Mutating a minibinder against the heat shock protein Hsp20

The target was Hsp20 from Gallaecimonas, in a sequence that may represent one domain of the protein: MSLVTWDPFKEMDNLFNRYFQRQNREASGWLPAVDIDEDEQAFHLAFEVPGIAKENIEVSVHQGMLTVSGERSREEKGQNHRTERSYGKFSRSFSLPDNIDPGAIEARFDSGLLILALPKSKLLHEPKRIEVQ

The starting binder was a helical miniprotein of 94 residues: SEALRAARRLQAFFRRGRGNPSVQALMRLFQRAAELRARGDPGAKAAFEEFLSALKSHPEVQKIGLPDQLLRDLKVEFTFPMARVANRLRRAAQ

In silico complex, binder last:
């Protein structure tokens, strides 16, 4: 029995320490790891999102910001003894380079990886020379 | 956040109150609830709520101002046992 000698002040302190640790975890969430690669045709992003169905991942672009978000839920299977994986909501955002057409972005899901291809456009936005007359 | 700040101030209140009779009285209520919980007694939750009620009435605690969200969160932390603390204890050196 673990009740033979209790210090209630120590137990109260432990209660608060668990509260603080839970709040930090819930407030921060978790961030999937990402690899970002670039070739001549595109940028390639690979997000590690194992255990998340593709229907629970949202990829959006707003005002030049790419946002990948979703939630990983823990499936309960009887009595839990240890949880080391991160669960809960996540969100990662990136500023898109000026030469990316948001409408051309492609996403695929493969074996726990969310893979985004961001094709580079042949945009010819050269500064206009202003002629003085 | 407001709740996190209140929780830190409340923890400090208990830490500095070890020699204070009114804090000791609060701690006897908490100890009662914890003992019931350890036995699996269904009255443990009600005893913890009695503790929280007495805590809210304490003049020093009223100066802190306890948000309702903090009180709900503390009930959750009390109600669910520390079954996963063992993993944290093994990682305490990290």
């Amino acid at each position: 029995m673990s009740l033979v000698t209790w210090d209630p002040f120590k137990e109260m302190d432990n209660l608060f320490n668990r509260y603080f640790q839970r709040q930090n975890r819930e407030a921060s969430g978790w961030l999937p790891a990402v690899d970002i690669d670039e070739d001549e045709q595109a940028f390639h992003l690979a997000f590690e999102v194992p255990g998340i169905a593709k229907e629970n991942i949202e990829v959006s672009v707003h005002q030049g910001m790419l946002t990948v978000s979703g939630e990983r839920s823990r499936e309960e299977k009887g009595q839990n003894h240890r949880t080391e994986r991160s669960y809960g909501k996540f969100s990662r955002s990136f500023s898109l380079p000026d030469n990316i057409d948001p409408g051309a972005i492609e996403a695929r899901f493969d074996s726990g990886l969310l893979i985004l291809a961001l094709p580079k456009s042949k945009l010819l936005h050269e500064p206009k020379r202003i002629e003085v007359q | 956040s407001e709740a996190l700040r209140a929780a830190r101030r409340l923890q400090a209140f208990f830490r500095r109150g070890r020699g204070n009779p009114s804090v000791q009285a609060l701690m006897r209520l908490f100890q009662r609830a914890a003992e019931l919980r350890a036995r699996g007694d269904p009255g443990a939750k009600a005893a913890f709520e009695e503790f929280l009620s007495a805590l809210k009435s304490h003049p020093e605690v009223q100066k802190i101002g306890l948000p309702d969200q903090l009180l709900r969160d503390l009930k959750v932390e009390f109600t669910f046992p520390m079954a996963r603390v063992a993993n944290r204890l093994r990682r305490a050196a990290q």

The starting site centered on a helical stretch of the target from P8 to Q23, where F9, M12, L15, F16, Y19 and F20 offered a largely hydrophobic surface. Binder helix 1 covered target F16, Y19 and F20, helix 2 covered W6, P8, F9 and M12, and helix 5 lay against L15, F16 and Y19. Binder R15 and R18 added salt bridges to target D13 and D7, respectively. All structures and binding outcomes described here were computed, and none was measured.

Variant 1. The mutation A3→E placed an acidic side chain in binder helix 1, where alanine had only grazed target Y19. For this variant, the predicted affinity held steady. The glutamate packed against Y19 and hydrogen-bonded to it, while binder A7 lost contact with target F16. The gain and the loss may have offset each other, and the starting design remained the current lead.

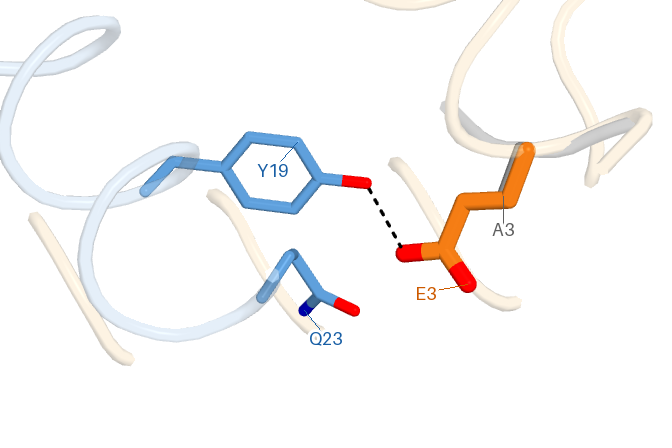
A3→E beside target Y19 and Q23, with the old binder laid onto the new pose, the old side chain in gray, the new one in orange and target residues in blue. Throughout, dashed lines are the polar contacts of just the one model drawn; only those that persist from model to model count as bonds in the text.

Variant 2. In helix 2, A38→L enlarged a residue that had made marginal contact with target L3. Checked in silico, the mutation looked neutral. The pose shifted, and the leucine found no consistent partner on the target, so its extra hydrophobic surface probably went unused. It was not kept.

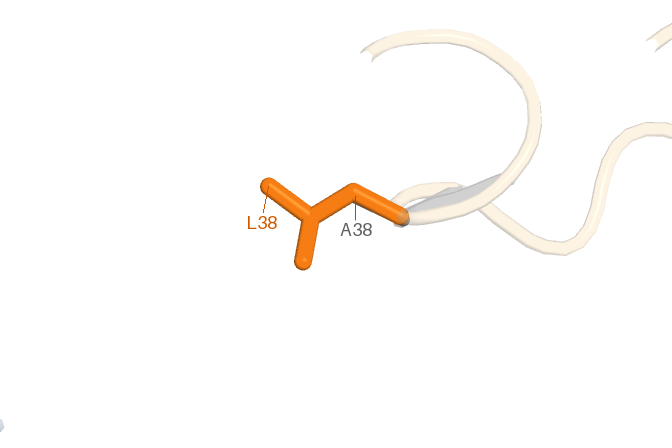
A38→L, with the old binder overlaid on the new pose and no target residue near enough to draw.

Variant 3. The mutation P81→A replaced a proline in helix 5 that had no stable contact with the target. Per the model, binding rose sharply relative to the current lead. The alanine itself only brushed target L15, but the pose shifted. Binder F30 traded target E11 for W6, and binder D73 gained a hydrogen bond to target Y19. Binder L4 and A7 lost their packing against target Y19 and F16, respectively, and binder R37 approached the like-charged target K120. Proline lacks the amide hydrogen needed for regular helical hydrogen bonding, so its removal probably let helix 5 settle more favorably along the target. This variant became the current lead.

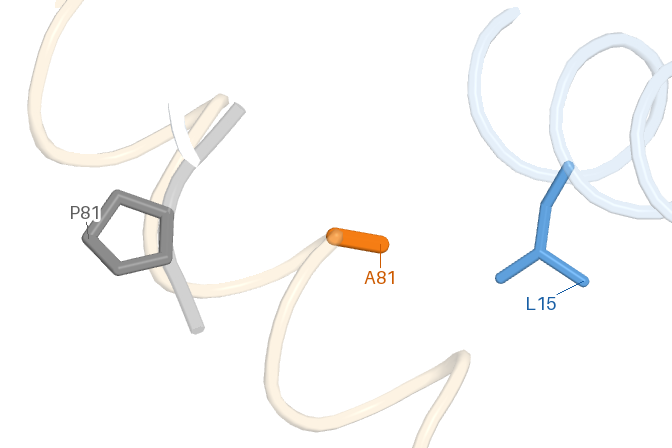
P81→A beside target L15, with the old binder overlaid on the new pose.

Variant 4. In helix 5, D73→T altered an aspartate that had packed against target Y19, hydrogen-bonded to it and formed a salt bridge with target R92. Modeling suggested that the binder retained its affinity. Threonine still rested on Y19 and made a hydrogen bond to R92, apparently an adequate substitute for the ion pair. The current lead kept D73.

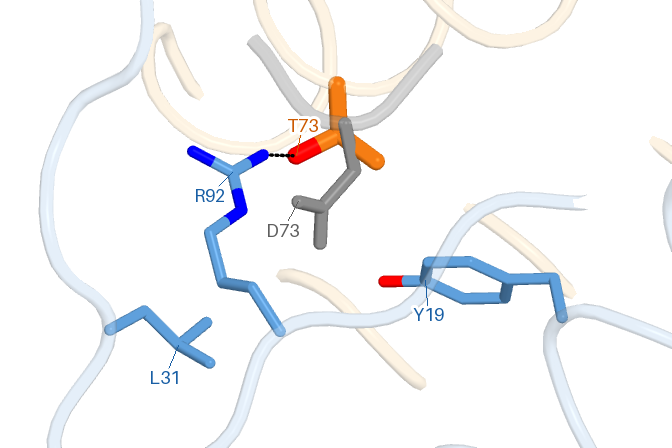
D73→T with target Y19, L31 and R92.

Variant 5. Near the end of helix 5, R91→H replaced an arginine that had formed a salt bridge with target D98. The predicted affinity of this variant was essentially unchanged. Histidine packed against target L124, and among several rearrangements, binder R88 took up a salt bridge with D98. The R91 ion pair thus seemed dispensable, but the mutation was not carried forward.

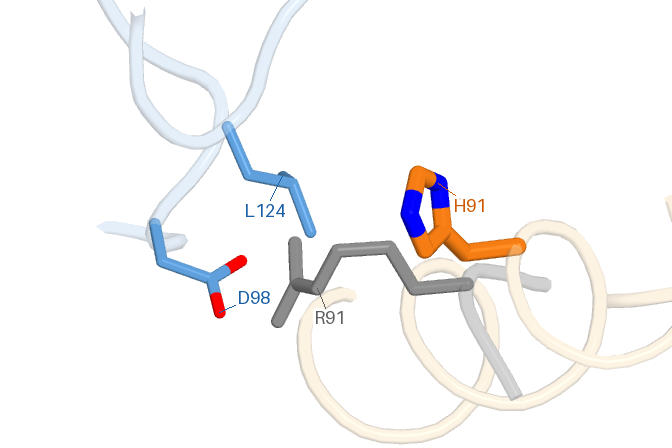
R91→H with target D98 and L124.

Variant 6. The mutation V76→D introduced a charge in helix 5, where valine had rested against the target strand residues I36 and F94. In silico, the result looked like a weaker binder. Aspartate kept contact with F94 and formed a salt bridge with target R22, but left I36, and binder F80 exchanged target L96 for I36. The new ion pair probably could not repay the cost of stripping water from a carboxylate beside a hydrophobic patch. Valine was retained.

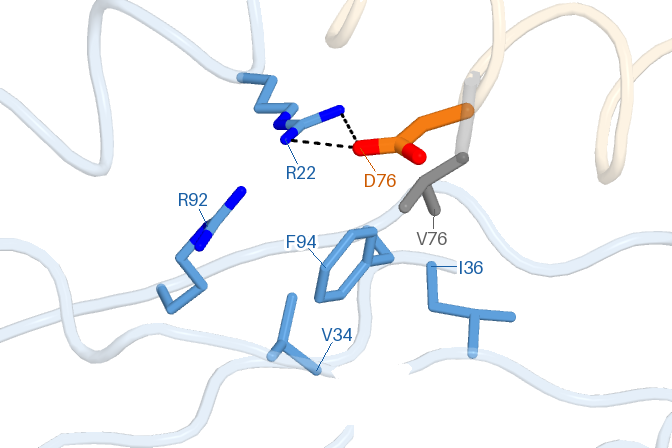
V76→D among target R22, V34, I36, R92 and F94.

Variant 7. Farther along helix 5, N87→R replaced an asparagine that had packed against the target loop residues D98 and N99 and hydrogen-bonded to both. Modeled binding moved downward from that of the current lead. Arginine formed a salt bridge with D98 and still touched N99, but the paired hydrogen bonds disappeared, as did the contacts of binder F80 with target L96 and the hydrogen bond from binder D73 to target Y19. The short amide apparently fitted this loop better than a long side chain of complementary charge, and N87 stayed.

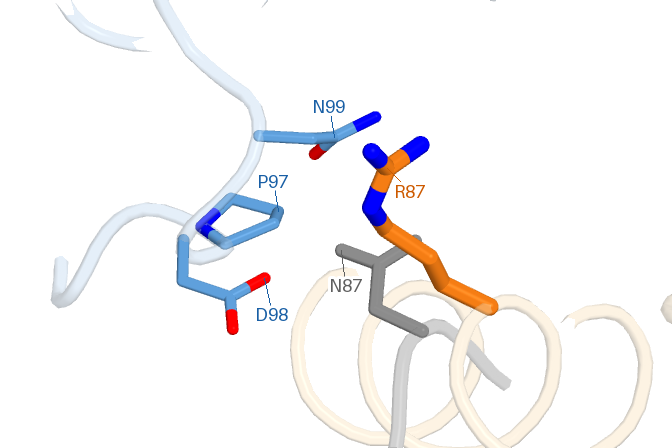
N87→R with target P97, D98 and N99.

Variant 8. The mutation V85→L lengthened a helix 5 side chain that had lain against target W6 and E11. Modeling suggested that affinity for the target was preserved. Leucine touched the same residues, implying that the position had room for either aliphatic side chain but offered nothing more to the larger one. The current lead was unchanged.

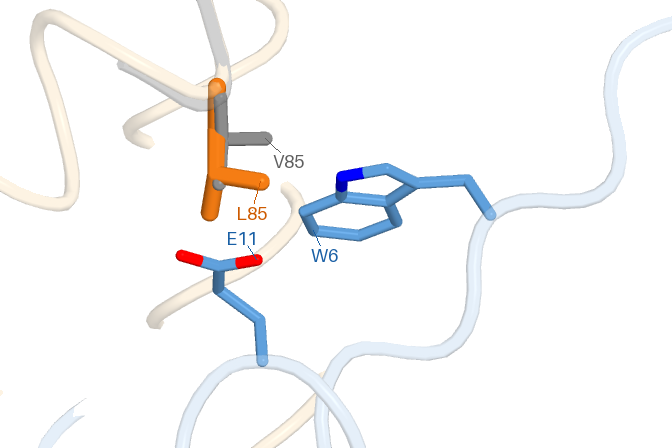
V85→L with target W6 and E11.

Variant 9. In helix 2, M27→Y put an aromatic ring where methionine had contacted target P8, F9 and M12. For this variant, the computed affinity stayed about level. Tyrosine covered the same residues, while changes elsewhere included binder V23 leaving target F9 and binder F80 reaching target S95. Covering this patch seemed to matter more than the exact shape of the side chain. Methionine was retained.

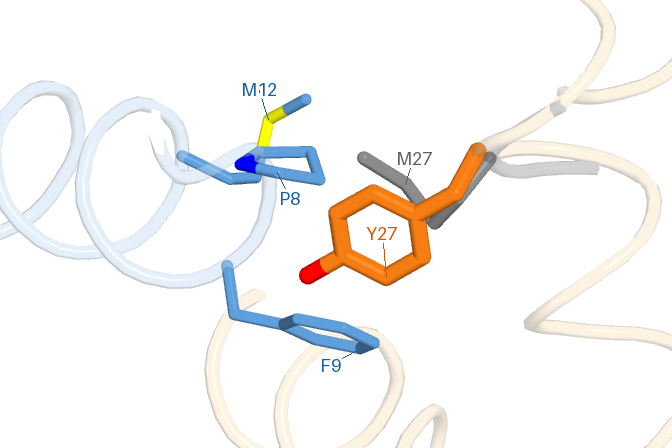
M27→Y with target P8, F9 and M12.

Variant 10. The mutation R8→G removed a helix 1 side chain that had leaned on target F20. A computational check showed no real difference in binding. Glycine made only glancing contact with F20, suggesting that the arginine's packing had contributed little. The mutation was not adopted.

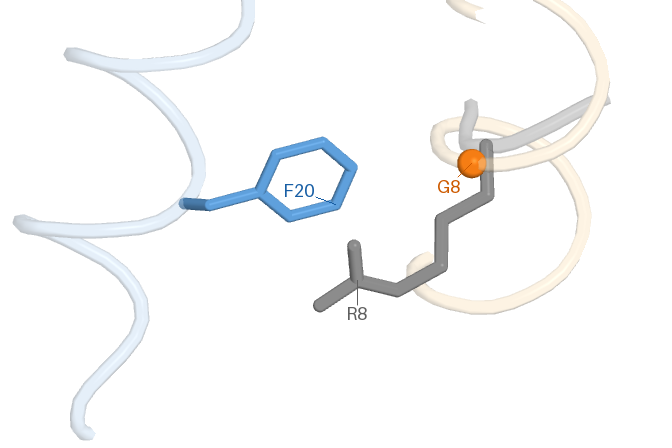
R8→G beside target F20.

Variant 11. The mutation R91→Q substituted a neutral amide for the helix 5 arginine paired with target D98. Per the model, binding moved neither up nor down. Glutamine made no persistent target contact, and binder N87 no longer packed against D98. Together with the histidine variant, this indicated that position 91 carried little of the interface. The current lead kept its arginine.

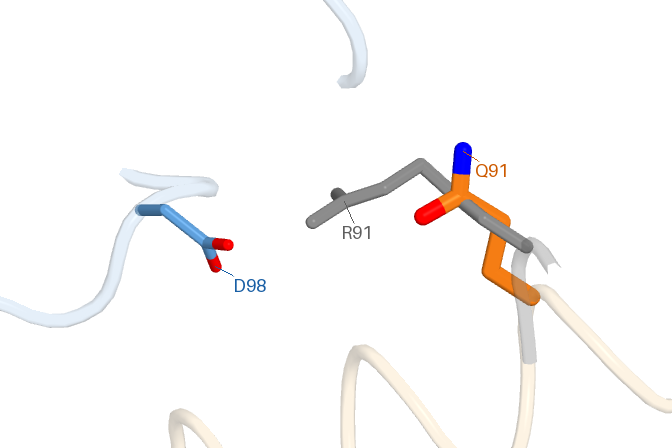
R91→Q beside target D98.

Variant 12. In helix 5, R84→W replaced an arginine that had hydrogen-bonded to the backbone of target S95 while lying near the like-charged target R18. Modeling suggested that the binder lost affinity. Tryptophan packed against target P97 and D98, and nearby binder residues gained contacts with target I36 and F43, but the S95 hydrogen bond was gone and binder F80 left target L96. The backbone hydrogen bond may have been worth more than the added packing and the relief of charge repulsion. R84 was retained.

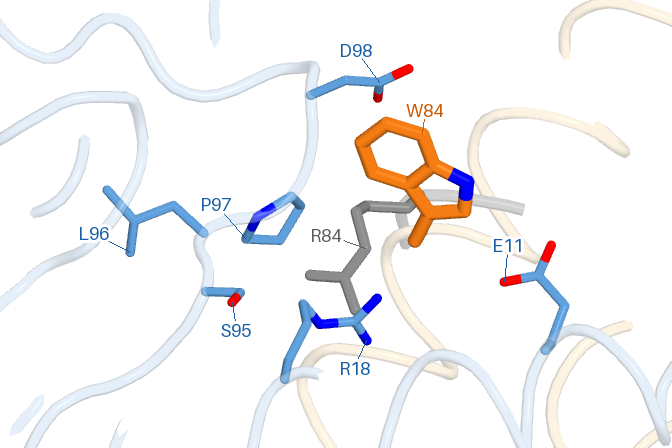
R84→W among target E11, R18, S95, L96, P97 and D98.

Variant 13. The helix 1 mutation A3→E was tried again, now in the design carrying P81→A, where A3 had no consistent target contact. For this variant, the predicted affinity improved. The glutamate only skimmed target Y19, and the new contacts arose in helix 5, where binder R72 packed against target L31 and binder T79 against target I36. Binder R37 moved away from target K120, although R72 approached another positive residue, target R92, and binder D73 lost its hydrogen bond to Y19. The glutamate's own contacts did not explain the gain, which may have reflected a subtle reseating of the binder. The same mutation could evidently have different effects in different backgrounds. This variant became the current lead.

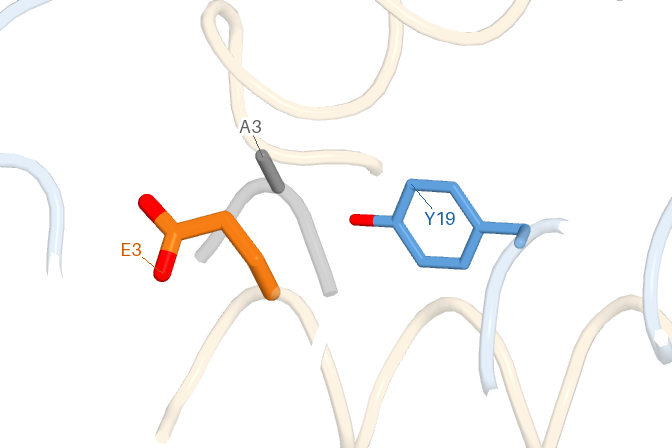
A3→E beside target Y19.

Variant 14. The mutation R8→F placed an aromatic ring in helix 1, where arginine had packed against target F20. Checked in silico, it looked like a step down in binding. Phenylalanine also packed against F20, so the contacts offered no clear explanation. Since glycine had been tolerated in the previous lead, the penalty more likely came from introducing the rigid ring than from losing the arginine. The mutation was discarded.

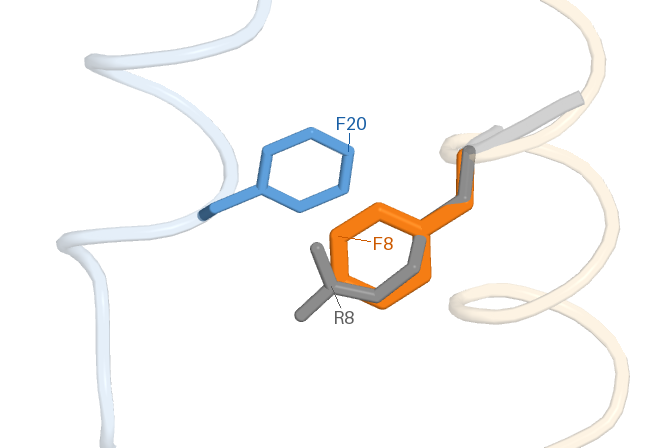
R8→F beside target F20.

Variant 15. In helix 2, R37→I replaced an arginine that, in the current lead, formed a salt bridge with the target strand residue E38. Relative to that design, modeled binding fell steeply. Isoleucine scarcely reached E38, binder F30 and A34 both lost contact with target W6, and binder R72 stopped packing against target L31. The salt bridge had probably helped hold helix 2 in place, supporting the hydrophobic contacts beside it. R37 was kept.

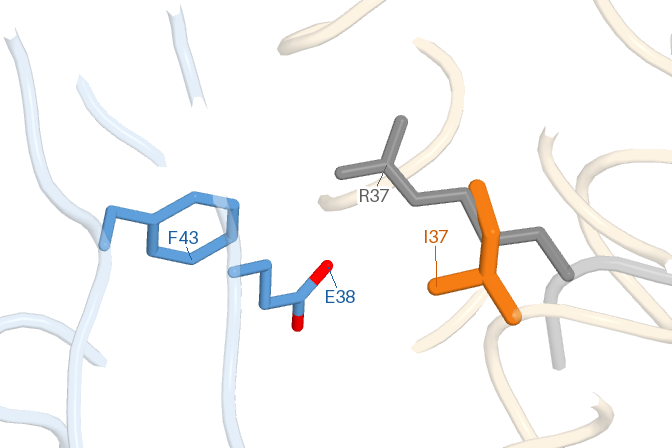
R37→I with target E38 and F43.

Variant 16. The mutation L89→T put a smaller, polar residue in helix 5, where leucine had rested on target W6. Modeling suggested a large loss of affinity. Threonine made no lasting target contact. Farther away, binder Q11 left target F20, and binder R72 lost its packing against target L31 and its backbone hydrogen bond to target R92. Leucine probably supplied important cover for the tryptophan ring, and the lower helix propensity of threonine may have added to the cost. Leucine stayed.

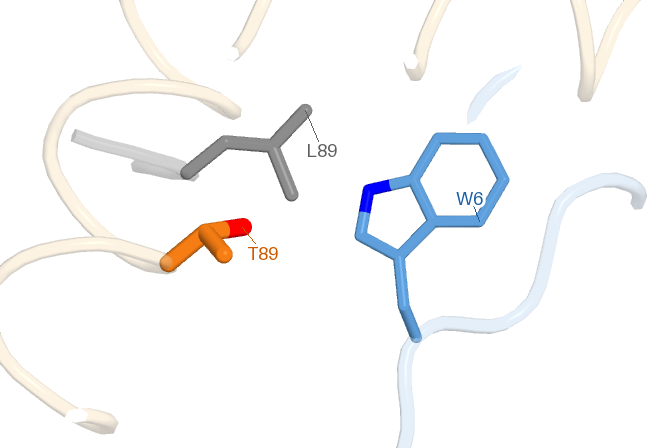
L89→T beside target W6.

Variant 17. At the neighboring position, R88→Y replaced an arginine that had formed a salt bridge with target E11. The predicted affinity of this variant declined. Tyrosine packed against target W6 instead, while binder A34 lost contact with W6 and binder R72 lost its hold on target L31. The ring seemed to have given up a useful ion pair for a surface that the binder already covered. It was not carried forward.

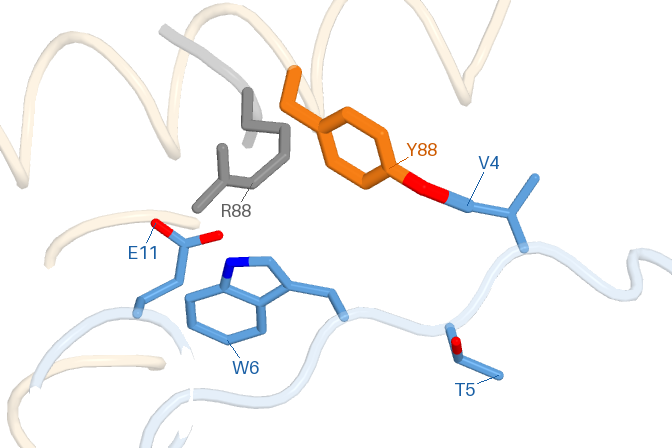
R88→Y with target V4, T5, W6 and E11.

Variant 18. In helix 1, A7→D added a carboxylate where alanine had nestled against target Y19 and F20. The in silico comparison pointed to weaker binding. Aspartate touched the same rings, but binder E77 took the place of binder L70 as a contact of Y19, and binder R72 again stopped packing against target L31. A charged group was probably poorly accommodated against this aromatic surface, and aspartate also favors helices less than alanine does. A7 was retained.

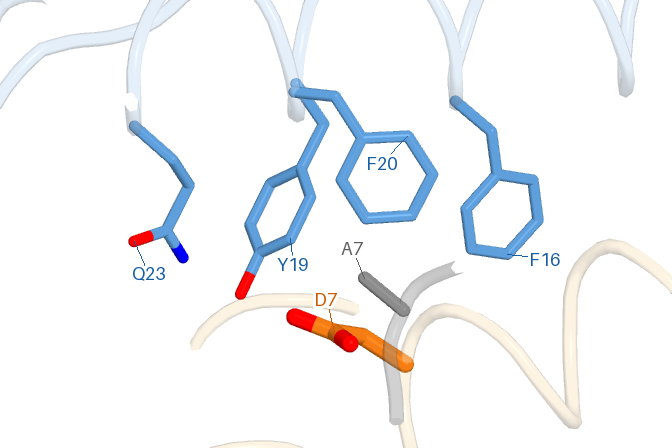
A7→D among target F16, Y19, F20 and Q23.

Variant 19. The mutation N87→D changed the charge, but hardly the size, of the helix 5 residue that had hydrogen-bonded to target D98 and N99. Per the model, binding dropped far below that of the current lead. Aspartate still touched N99 but made neither hydrogen bond, and binder R91 lost its salt bridge to D98. That bridge had appeared expendable earlier, so the likelier causes were the missing amide donor and repulsion from D98. As with arginine at this position, the lower predicted affinity accompanied the loss of the paired hydrogen bonds. The mutation was discarded.

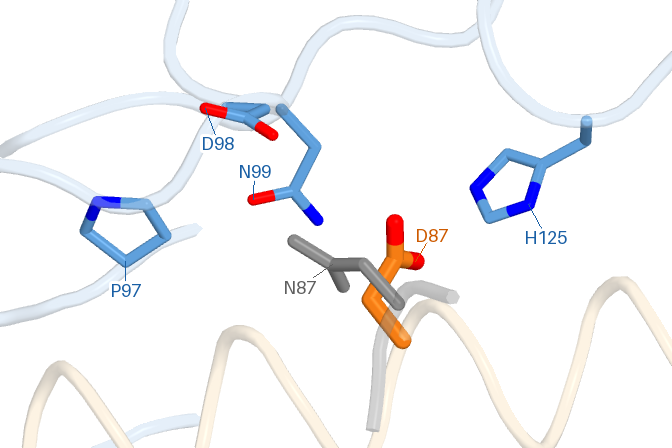
N87→D with target P97, D98, N99 and H125.

The best design overall was variant 13, carrying A3→E/P81→A. Its interface was modeled with confidence, and it was predicted to bind far better than the starting design. Its sequence was: SEELRAARRLQAFFRRGRGNPSVQALMRLFQRAAELRARGDPGAKAAFEEFLSALKSHPEVQKIGLPDQLLRDLKVEFTFAMARVANRLRRAAQ

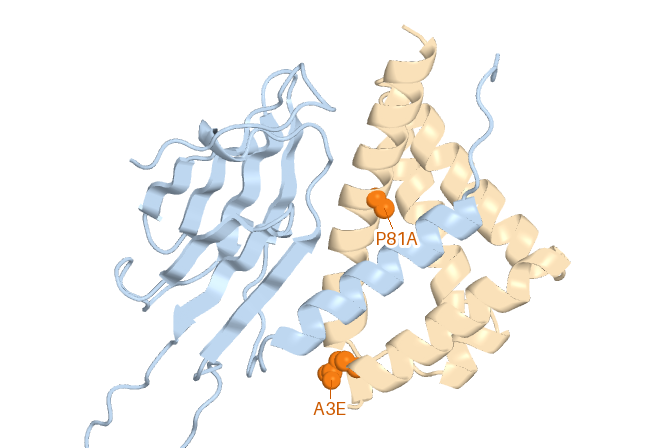
The whole final complex, with the target in pale blue, the binder in pale orange and the side chains changed by A3→E/P81→A as orange spheres.

Taken together, the predictions favored a binder that covered the target's hydrophobic helical stretch and ran a long helix, free of proline at position 81, across the nearby strands and loop. In the final model, binder L4, A7, L10, F14, V23, M27, F30, L70, L74 and F78 enclosed the helical stretch, with polar contacts from binder Q11, R15, R18 and E77. Binder V76, T79, F80 and A83 covered the patch around target I36, F43, F94 and P97. Most of these positions were never mutated, so their roles were inferred from structure alone. Among those tested, the predictions favored a small nonpolar residue at 7, aliphatic residues at 76 and 89, and glutamate at 3 only once the proline was gone.

The predictions also favored specific polar partners: binder R37 for target E38, binder R88 for target E11, binder R84 for the backbone of target S95, and the neutral amide of binder N87 for target D98 and N99. Binder positions 27, 38, 73, 85 and 91 tolerated the substitutions tried. The changes to avoid, according to the models, were carboxylates against hydrophobic surfaces or beside target D98, phenylalanine at position 8, a small polar residue at 89, and the exchange of a well-placed salt bridge or hydrogen bond at 37, 84 or 88 for hydrophobic bulk.